Engineer: How does a small helical binder hold on to a surface crowded with acidic side chains, with only a few nonpolar ones among them? That is the problem at this site on a ThiS family protein from Haloplanus.

The target is: MDLTVYGPLRSATGEKRVSVDPAEETVAGVIDAFVDAYPRAESHLVDDDGALRPSVRVTVDGERAALDDDCPADAEVALFPAMRGGNGA

The starting binder is: SYAAVEVIEEMMRNIRDPEKVRRNIKRLSNLLKRLKREVRSAESLREVRQLLRMLYKIRLMRMSDEEKYRILEEMLRILERVLRRENQ

Predicted starting complex, target first:
Amino acid sequence: MDLTVYGPLRSATGEKRVSVDPAEETVAGVIDAFVDAYPRAESHLVDDDGALRPSVRVTVDGERAALDDDCPADAEVALFPAMRGGNGA
Amino acid sequence: SYAAVEVIEEMMRNIRDPEKVRRNIKRLSNLLKRLKREVRSAESLREVRQLLRMLYKIRLMRMSDEEKYRILEEMLRILERVLRRENQ
Repeated sequence: MDLTVYGPLRSATGEKRVSVDPAEETVAGVIDAFVDAYPRAESHLVDDDGALRPSVRVTVDGERAALDDDCPADAEVALFPAMRGGNGA
Repeated sequence: SYAAVEVIEEMMRNIRDPEKVRRNIKRLSNLLKRLKREVRSAESLREVRQLLRMLYKIRLMRMSDEEKYRILEEMLRILERVLRRENQ
């Protein structure tokens, strides 16, 4: 399954597009496989309790998806970590 | 396998220790993936897939320790049923 990753996730993967092999074809299964393959990405996706950060967005075939949603192997999946929306300057 | 039972039980005993729970989620995920490949019946396959979905909810969804514990209890019942069926 191919993923497109954005923002700091690209630093963790070294690439814009990566492949993972999830055990279950759900959004949660994809995220689990991604974090297993790229442990340095974990903090960008989950909080200290291990829960998905509310600001993380996942799309499946261009539509926003929830953790329990199906994610077929041929889907186009994108992972967006938290957007830095605040003014840091 | 019985290793998966032991991991679930360890998670239940250590439910208030997030690091131990996270480590055991990884162990359990690998054990359930192996079991998924080994089960022979369609019903067992369906139940192992359900176990994996339940595990990933515990990993990624925000929920209380008490809710995680209850889910782990149900996972244990499902897993034991699968193991009995596959060992008959």

Analyst: The structures and outcomes here are all computed predictions, plausible but unconfirmed by measurement. At the start, the binder's second helix offers Lys33 and Lys36, its third offers Arg49, Leu52, Arg53, Tyr56, Arg59 and Leu60, and the following loop adds Arg62. Each round changes one binder residue and is compared with the working design, the best so far.

Engineer: Does isoleucine in place of Leu60 make a better or a worse binder?

Analyst: A far worse one, by prediction. Leu60 rests against the target's Ala28, Ile31 and Leu67, and its backbone hydrogen-bonds to that of the target's Leu52. With isoleucine, no reliable pose emerges. Branching next to the backbone may fit this nonpolar patch poorly.

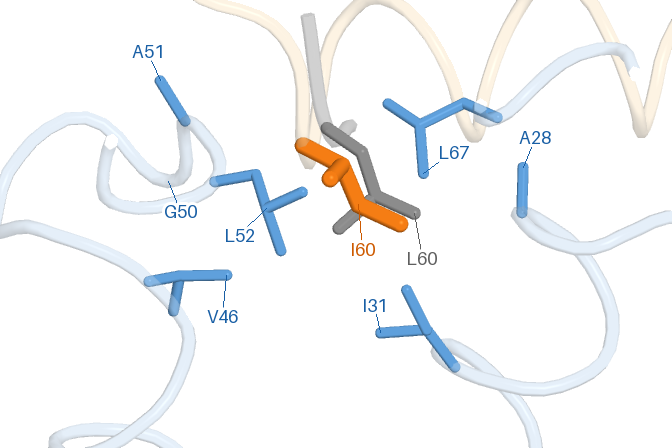
Isoleucine (orange, new) in place of Leu60 (gray, old), near target residues Ala28, Ile31, Leu52 and Leu67 (blue). Here and below, any dashes link polar atoms that lie close in one sampled model; a bond that most other predictions lack is treated as absent in the text.

Engineer: Which way does affinity move with tyrosine in place of Arg62?

Analyst: Predicted affinity stays about level, so arginine remains. It forms a salt bridge with the target's Asp47 and touches Ala51. Tyrosine reaches both, substituting a hydrogen bond for the bridge. Elsewhere, binder Lys33 gains a bridge to target Asp32, while binder Arg59 loses one to Glu42.

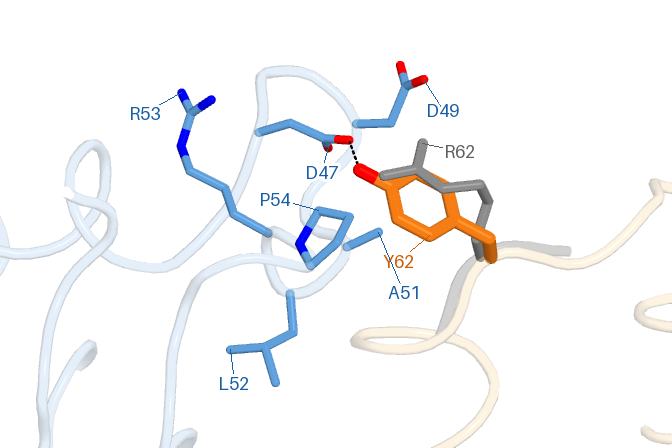
Tyrosine in place of Arg62, with target Asp47, Asp49 and Ala51.

Engineer: Does tyrosine in place of the binder's Leu52 leave binding intact?

Analyst: No, it impairs predicted binding. The leucine lies against the target's Ala23 and Glu24, and the variant has no dependable pose. Perhaps the ring is too bulky for such close contact with that loop.

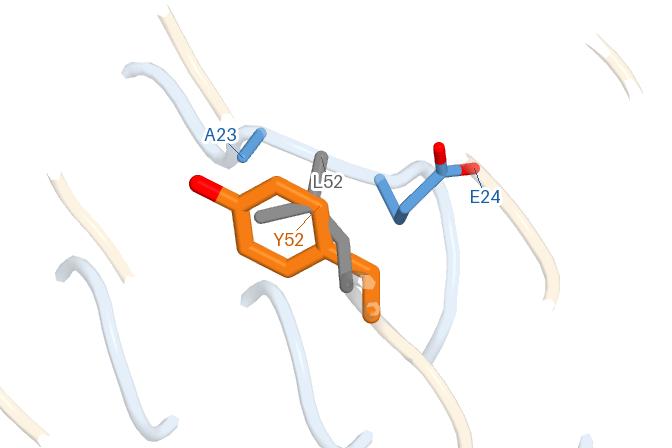
Tyrosine in place of binder Leu52, with target Ala23 and Glu24.

Engineer: Is the effect of histidine in place of Arg53 positive, negative or null?

Analyst: Negative, in the model. Arginine pairs with the target's Glu24, whereas histidine leaves the binder's placement uncertain. Being shorter and mostly neutral, it is probably a poor partner for that carboxylate.

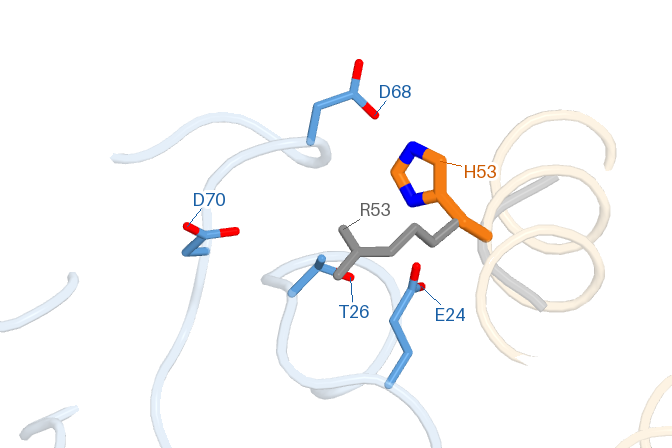
Histidine in place of Arg53, with target Glu24, Thr26, Asp68 and Asp70.

Engineer: Does asparagine in place of Arg62 bring stronger binding than the working design has?

Analyst: No, predicted binding weakens, and the complex has no trustworthy pose. Tyrosine is tolerated here without a charge, so asparagine may simply be too short to reach the target's Asp47 and cover Ala51.

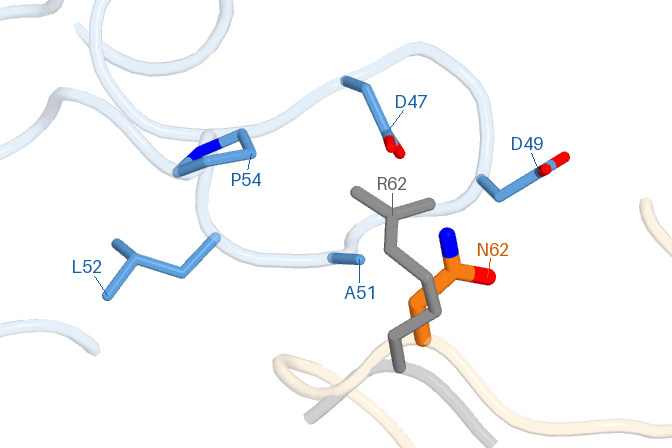
Asparagine in place of Arg62, with target Asp47, Asp49 and Ala51.

Engineer: How does phenylalanine in place of Leu60 look for binding?

Analyst: Very promising: predicted binding improves greatly, and this becomes the working design. The ring keeps leucine's contacts, including the backbone hydrogen bond, and adds the target's Asp32 and Val46. It seems to fill the patch more completely. Binder Lys33 also gains salt bridges to target Asp32 and Asp36.

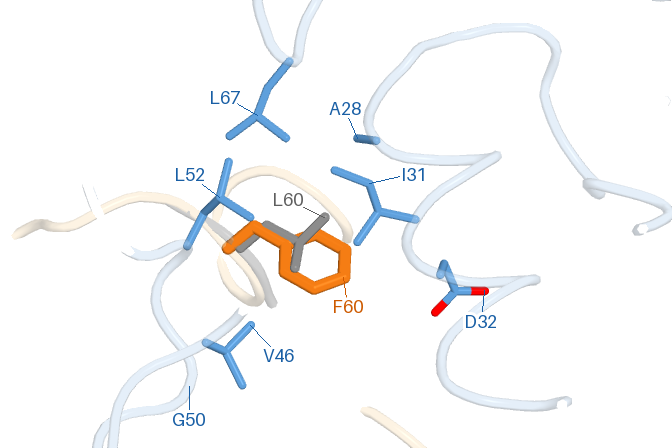
Phenylalanine in place of Leu60, with target Ala28, Ile31, Asp32, Val46 and Leu67.

Engineer: Is the binder better or worse with threonine in place of Arg53?

Analyst: Worse, by prediction. In the new working design, Arg53 bridges to both Glu24 and Asp70 of the target. Threonine makes no lasting contact, presumably because it has neither the reach nor the charge.

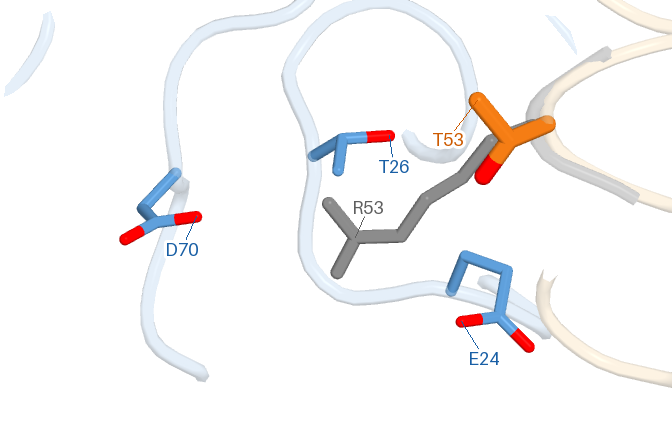
Threonine in place of Arg53, with target Glu24, Thr26 and Asp70.

Engineer: Where does affinity go with glutamine in place of Arg59?

Analyst: Sharply downward, the model suggests. Arg59 forms salt bridges with the target's Asp32 and Glu42, and with glutamine the pose becomes uncertain. A neutral amide can donate hydrogen bonds, but that seems insufficient between two acids.

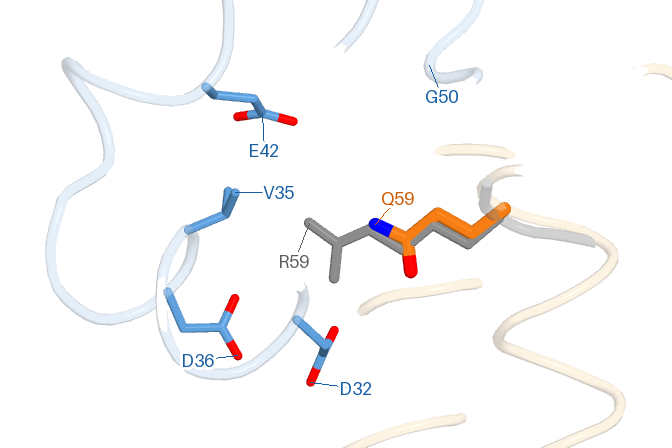
Glutamine in place of Arg59, overlaid on the earlier design's pose, with target Asp32, Asp36 and Glu42.

Engineer: Does binding survive valine in place of Arg53 unharmed?

Analyst: No, predicted binding suffers. Valine has no persistent contact where arginine pairs with the target's Glu24 and Asp70. Binder Arg49 also loses its bridge to Glu24, and binder Phe60 its contact with target Ala28. All three replacements point to a need for a long, positive side chain.

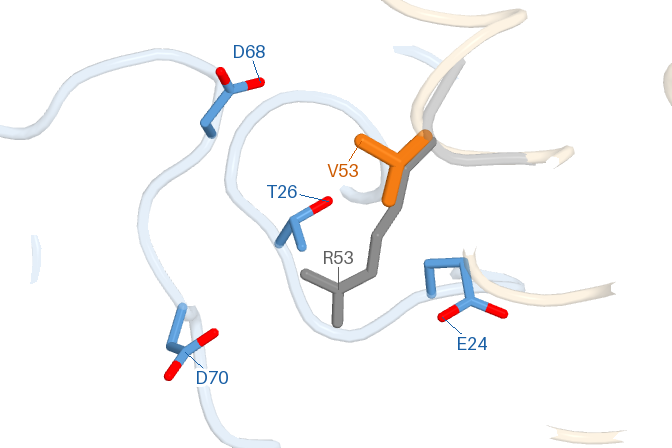
Valine in place of Arg53, with target Glu24, Thr26, Asp68 and Asp70.

Engineer: Is histidine in place of Phe60 positive, negative or null for affinity?

Analyst: Strongly negative, as computed. The binder adopts a different pose, and histidine keeps no steady hold on the target. A ring alone is apparently not enough: this smaller, polar one probably suits the target's Ile31, Val46 and Leu67 poorly.

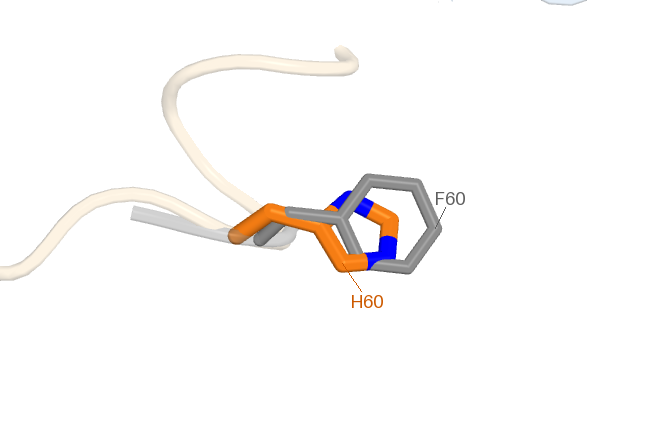
Histidine in place of Phe60, with the old binder overlaid on the new pose and no target residue near enough to draw.

Engineer: Does histidine in place of Arg59 strengthen binding?

Analyst: No, binding is expected to weaken. The bridges to the target's Asp32 and Glu42 disappear, and histidine only grazes Gly50 and Ala51. Binder Tyr56 also loses the hydrogen bond it makes to Asp32 in the working design. Again, the missing charge is a likely cause.

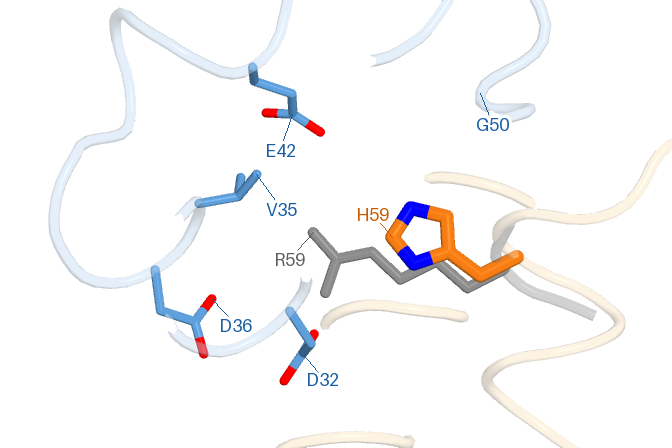
Histidine in place of Arg59, with target Asp32, Glu42 and Gly50.

Engineer: What is the outlook with alanine in place of Arg59?

Analyst: Very poor; predicted binding deteriorates greatly, and no reliable pose remains. A methyl group offers nothing to the target's Asp32 and Glu42. With glutamine and histidine also losing ground, the common factor appears to be the loss of a charge that reaches both acids.

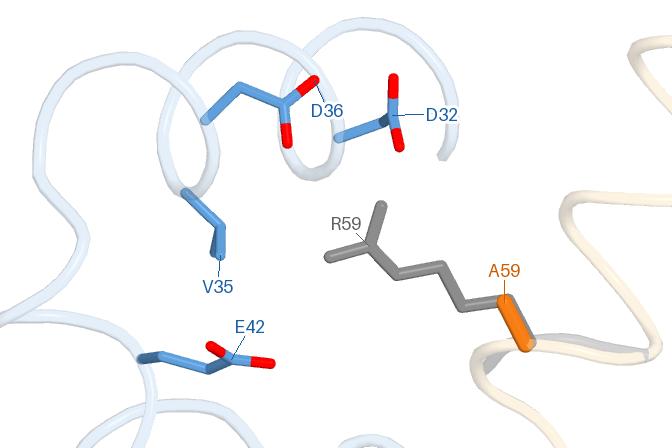
Alanine in place of Arg59, overlaid on the earlier design's pose, with target Asp32, Val35 and Glu42.

Engineer: With Phe60 now present, does tyrosine in place of Arg62 make a better or a worse binder?

Analyst: Neither; the prediction stays comparable, and arginine is kept. Tyrosine again hydrogen-bonds to the target's Asp47 and lies against it and Ala51, now reaching Pro54 too. That contact may offset the lost salt bridge.

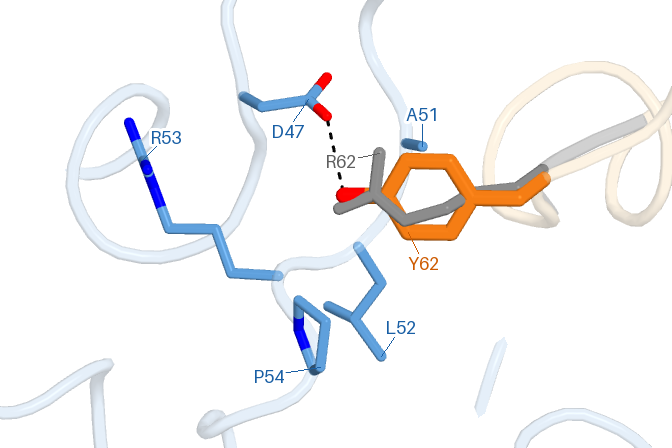
Tyrosine in place of Arg62, with target Asp47, Ala51 and Pro54.

Engineer: Which direction does affinity take with arginine in place of Tyr56?

Analyst: Steeply downward, by prediction. Tyrosine covers the target's Glu24, Ala28, Gly29 and Asp32, hydrogen-bonding to the last. Arginine bridges to both acids but gives up Gly29, while binder Lys36 and Arg49 lose their bridges to Glu24. It may compete with its neighbours for that acid, and cover the target's helix less well than a flat ring does.

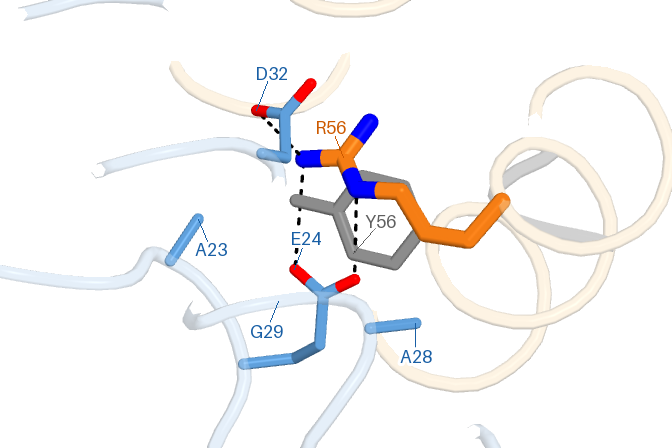
Arginine in place of Tyr56, with target Glu24, Ala28, Gly29 and Asp32.

Engineer: Does methionine in place of Phe60 preserve binding?

Analyst: No, it badly impairs predicted binding. Methionine retains the backbone hydrogen bond and most of the ring's contacts, but misses the target's Val46. Leucine misses it too, which suggests that a broad, rigid, nonpolar side chain fills this space best.

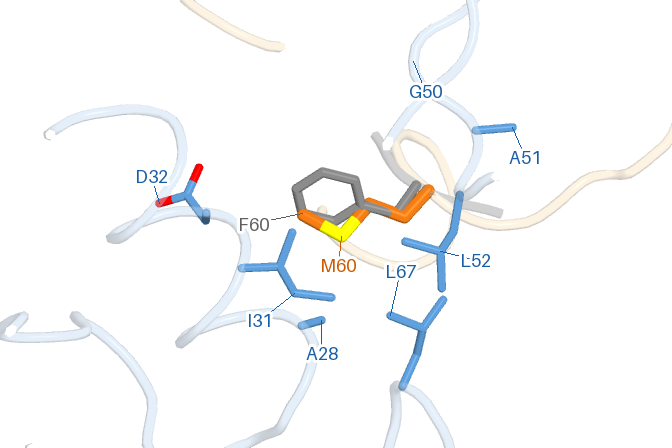
Methionine in place of Phe60, with target Ala28, Ile31, Asp32, Leu52 and Leu67.

Engineer: Is the effect of valine in place of Ser29 positive, negative or null?

Analyst: Strongly positive in the model, so this becomes the working design. Serine, on the second helix, just brushes the target's Asp32; valine brushes Asp32 and Ala23. Such slight contact does not explain the gain, though other contacts shift. Binder Lys33 trades target Asp32 and Asp36 for Asp21, binder Leu52 gains contact with Ala23, and binder Arg53 hydrogen-bonds to the backbone of Asp68, while binder Tyr56 leaves Glu24. Valine may subtly change how the helices settle.

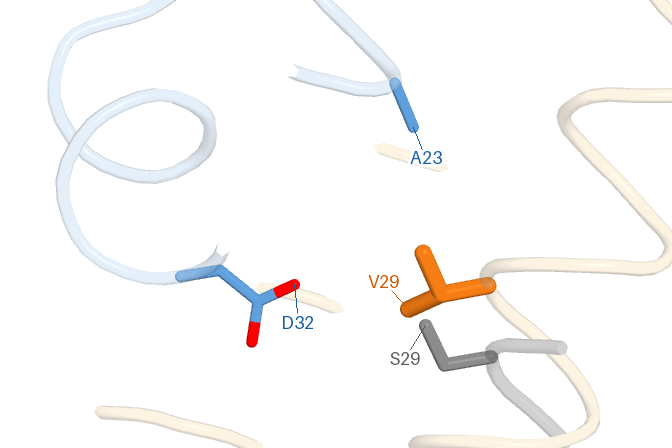
Valine in place of Ser29, with target Ala23 and Asp32.

Engineer: Does methionine in place of Arg22 give stronger binding than the working design?

Analyst: No, predicted binding roughly matches it, so arginine stays. From the second helix, Arg22 only skims the target's Asp48 and Asp49, and methionine only skims Gly50. Neither seems close enough to matter much.

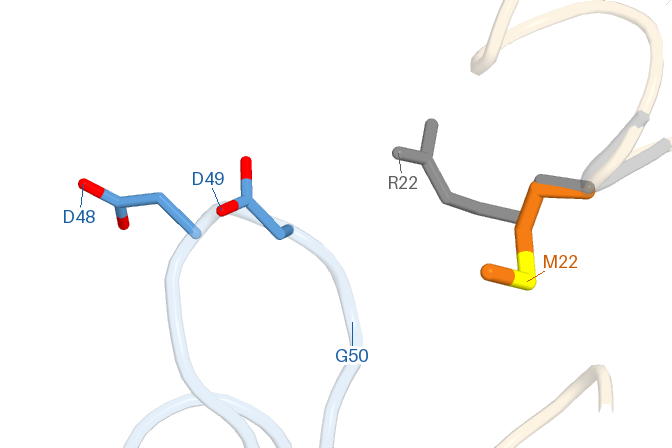
Methionine in place of Arg22, with target Asp48, Asp49 and Gly50.

Engineer: Which design comes out best overall?

Analyst: The one carrying phenylalanine in place of Leu60 and valine in place of Ser29. It is predicted to bind far better than the start, with a confidently modelled interface.

Its sequence is: SYAAVEVIEEMMRNIRDPEKVRRNIKRLVNLLKRLKREVRSAESLREVRQLLRMLYKIRFMRMSDEEKYRILEEMLRILERVLRRENQ

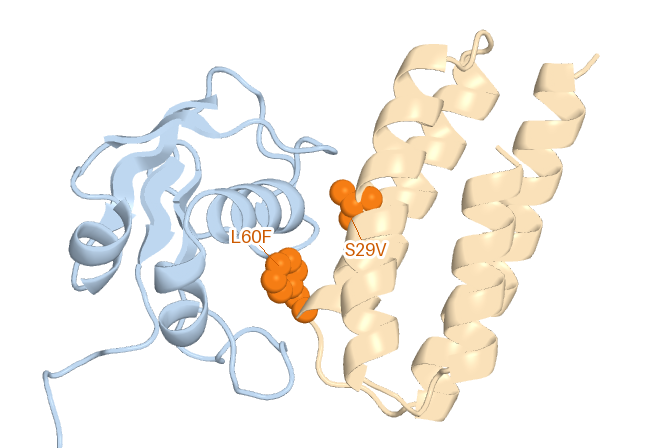
The final complex, with the target pale blue, the binder pale orange and the side chains that differ from the start as orange spheres.

Engineer: What does this target want from a binder?

Analyst: The predictions favor a nonpolar anchor surrounded by long, positive side chains. Binder Phe60 is the anchor, contacting the target's Ala28, Ile31, Asp32, Val46, Leu52 and Leu67, with a backbone hydrogen bond to Leu52. Beside it, the binder's Tyr56 covers the target's Ala28, Gly29 and Asp32, and its Leu52 fits against Ala23 and Glu24.

Among the charges, they favor keeping binder Arg53 for the target's Glu24, Asp68 and Asp70, and Arg59 for Asp32 and Glu42. Binder Lys33 pairs with target Asp21, and Lys36 and Arg49 with Glu24, although no swap tests these three. Binder position 62 accepts arginine or tyrosine, apparently for their reach, position 22 tolerates methionine, and position 29 prefers valine to serine for less certain reasons.

The predictions weigh against smaller, flexible or polar replacements for the binder's Phe60, shorter neutral residues at 53 and 59, asparagine at 62 and tyrosine at 52. They also weigh against arginine at 56: even on this acidic surface, new salt bridges need not make up for the contacts they displace.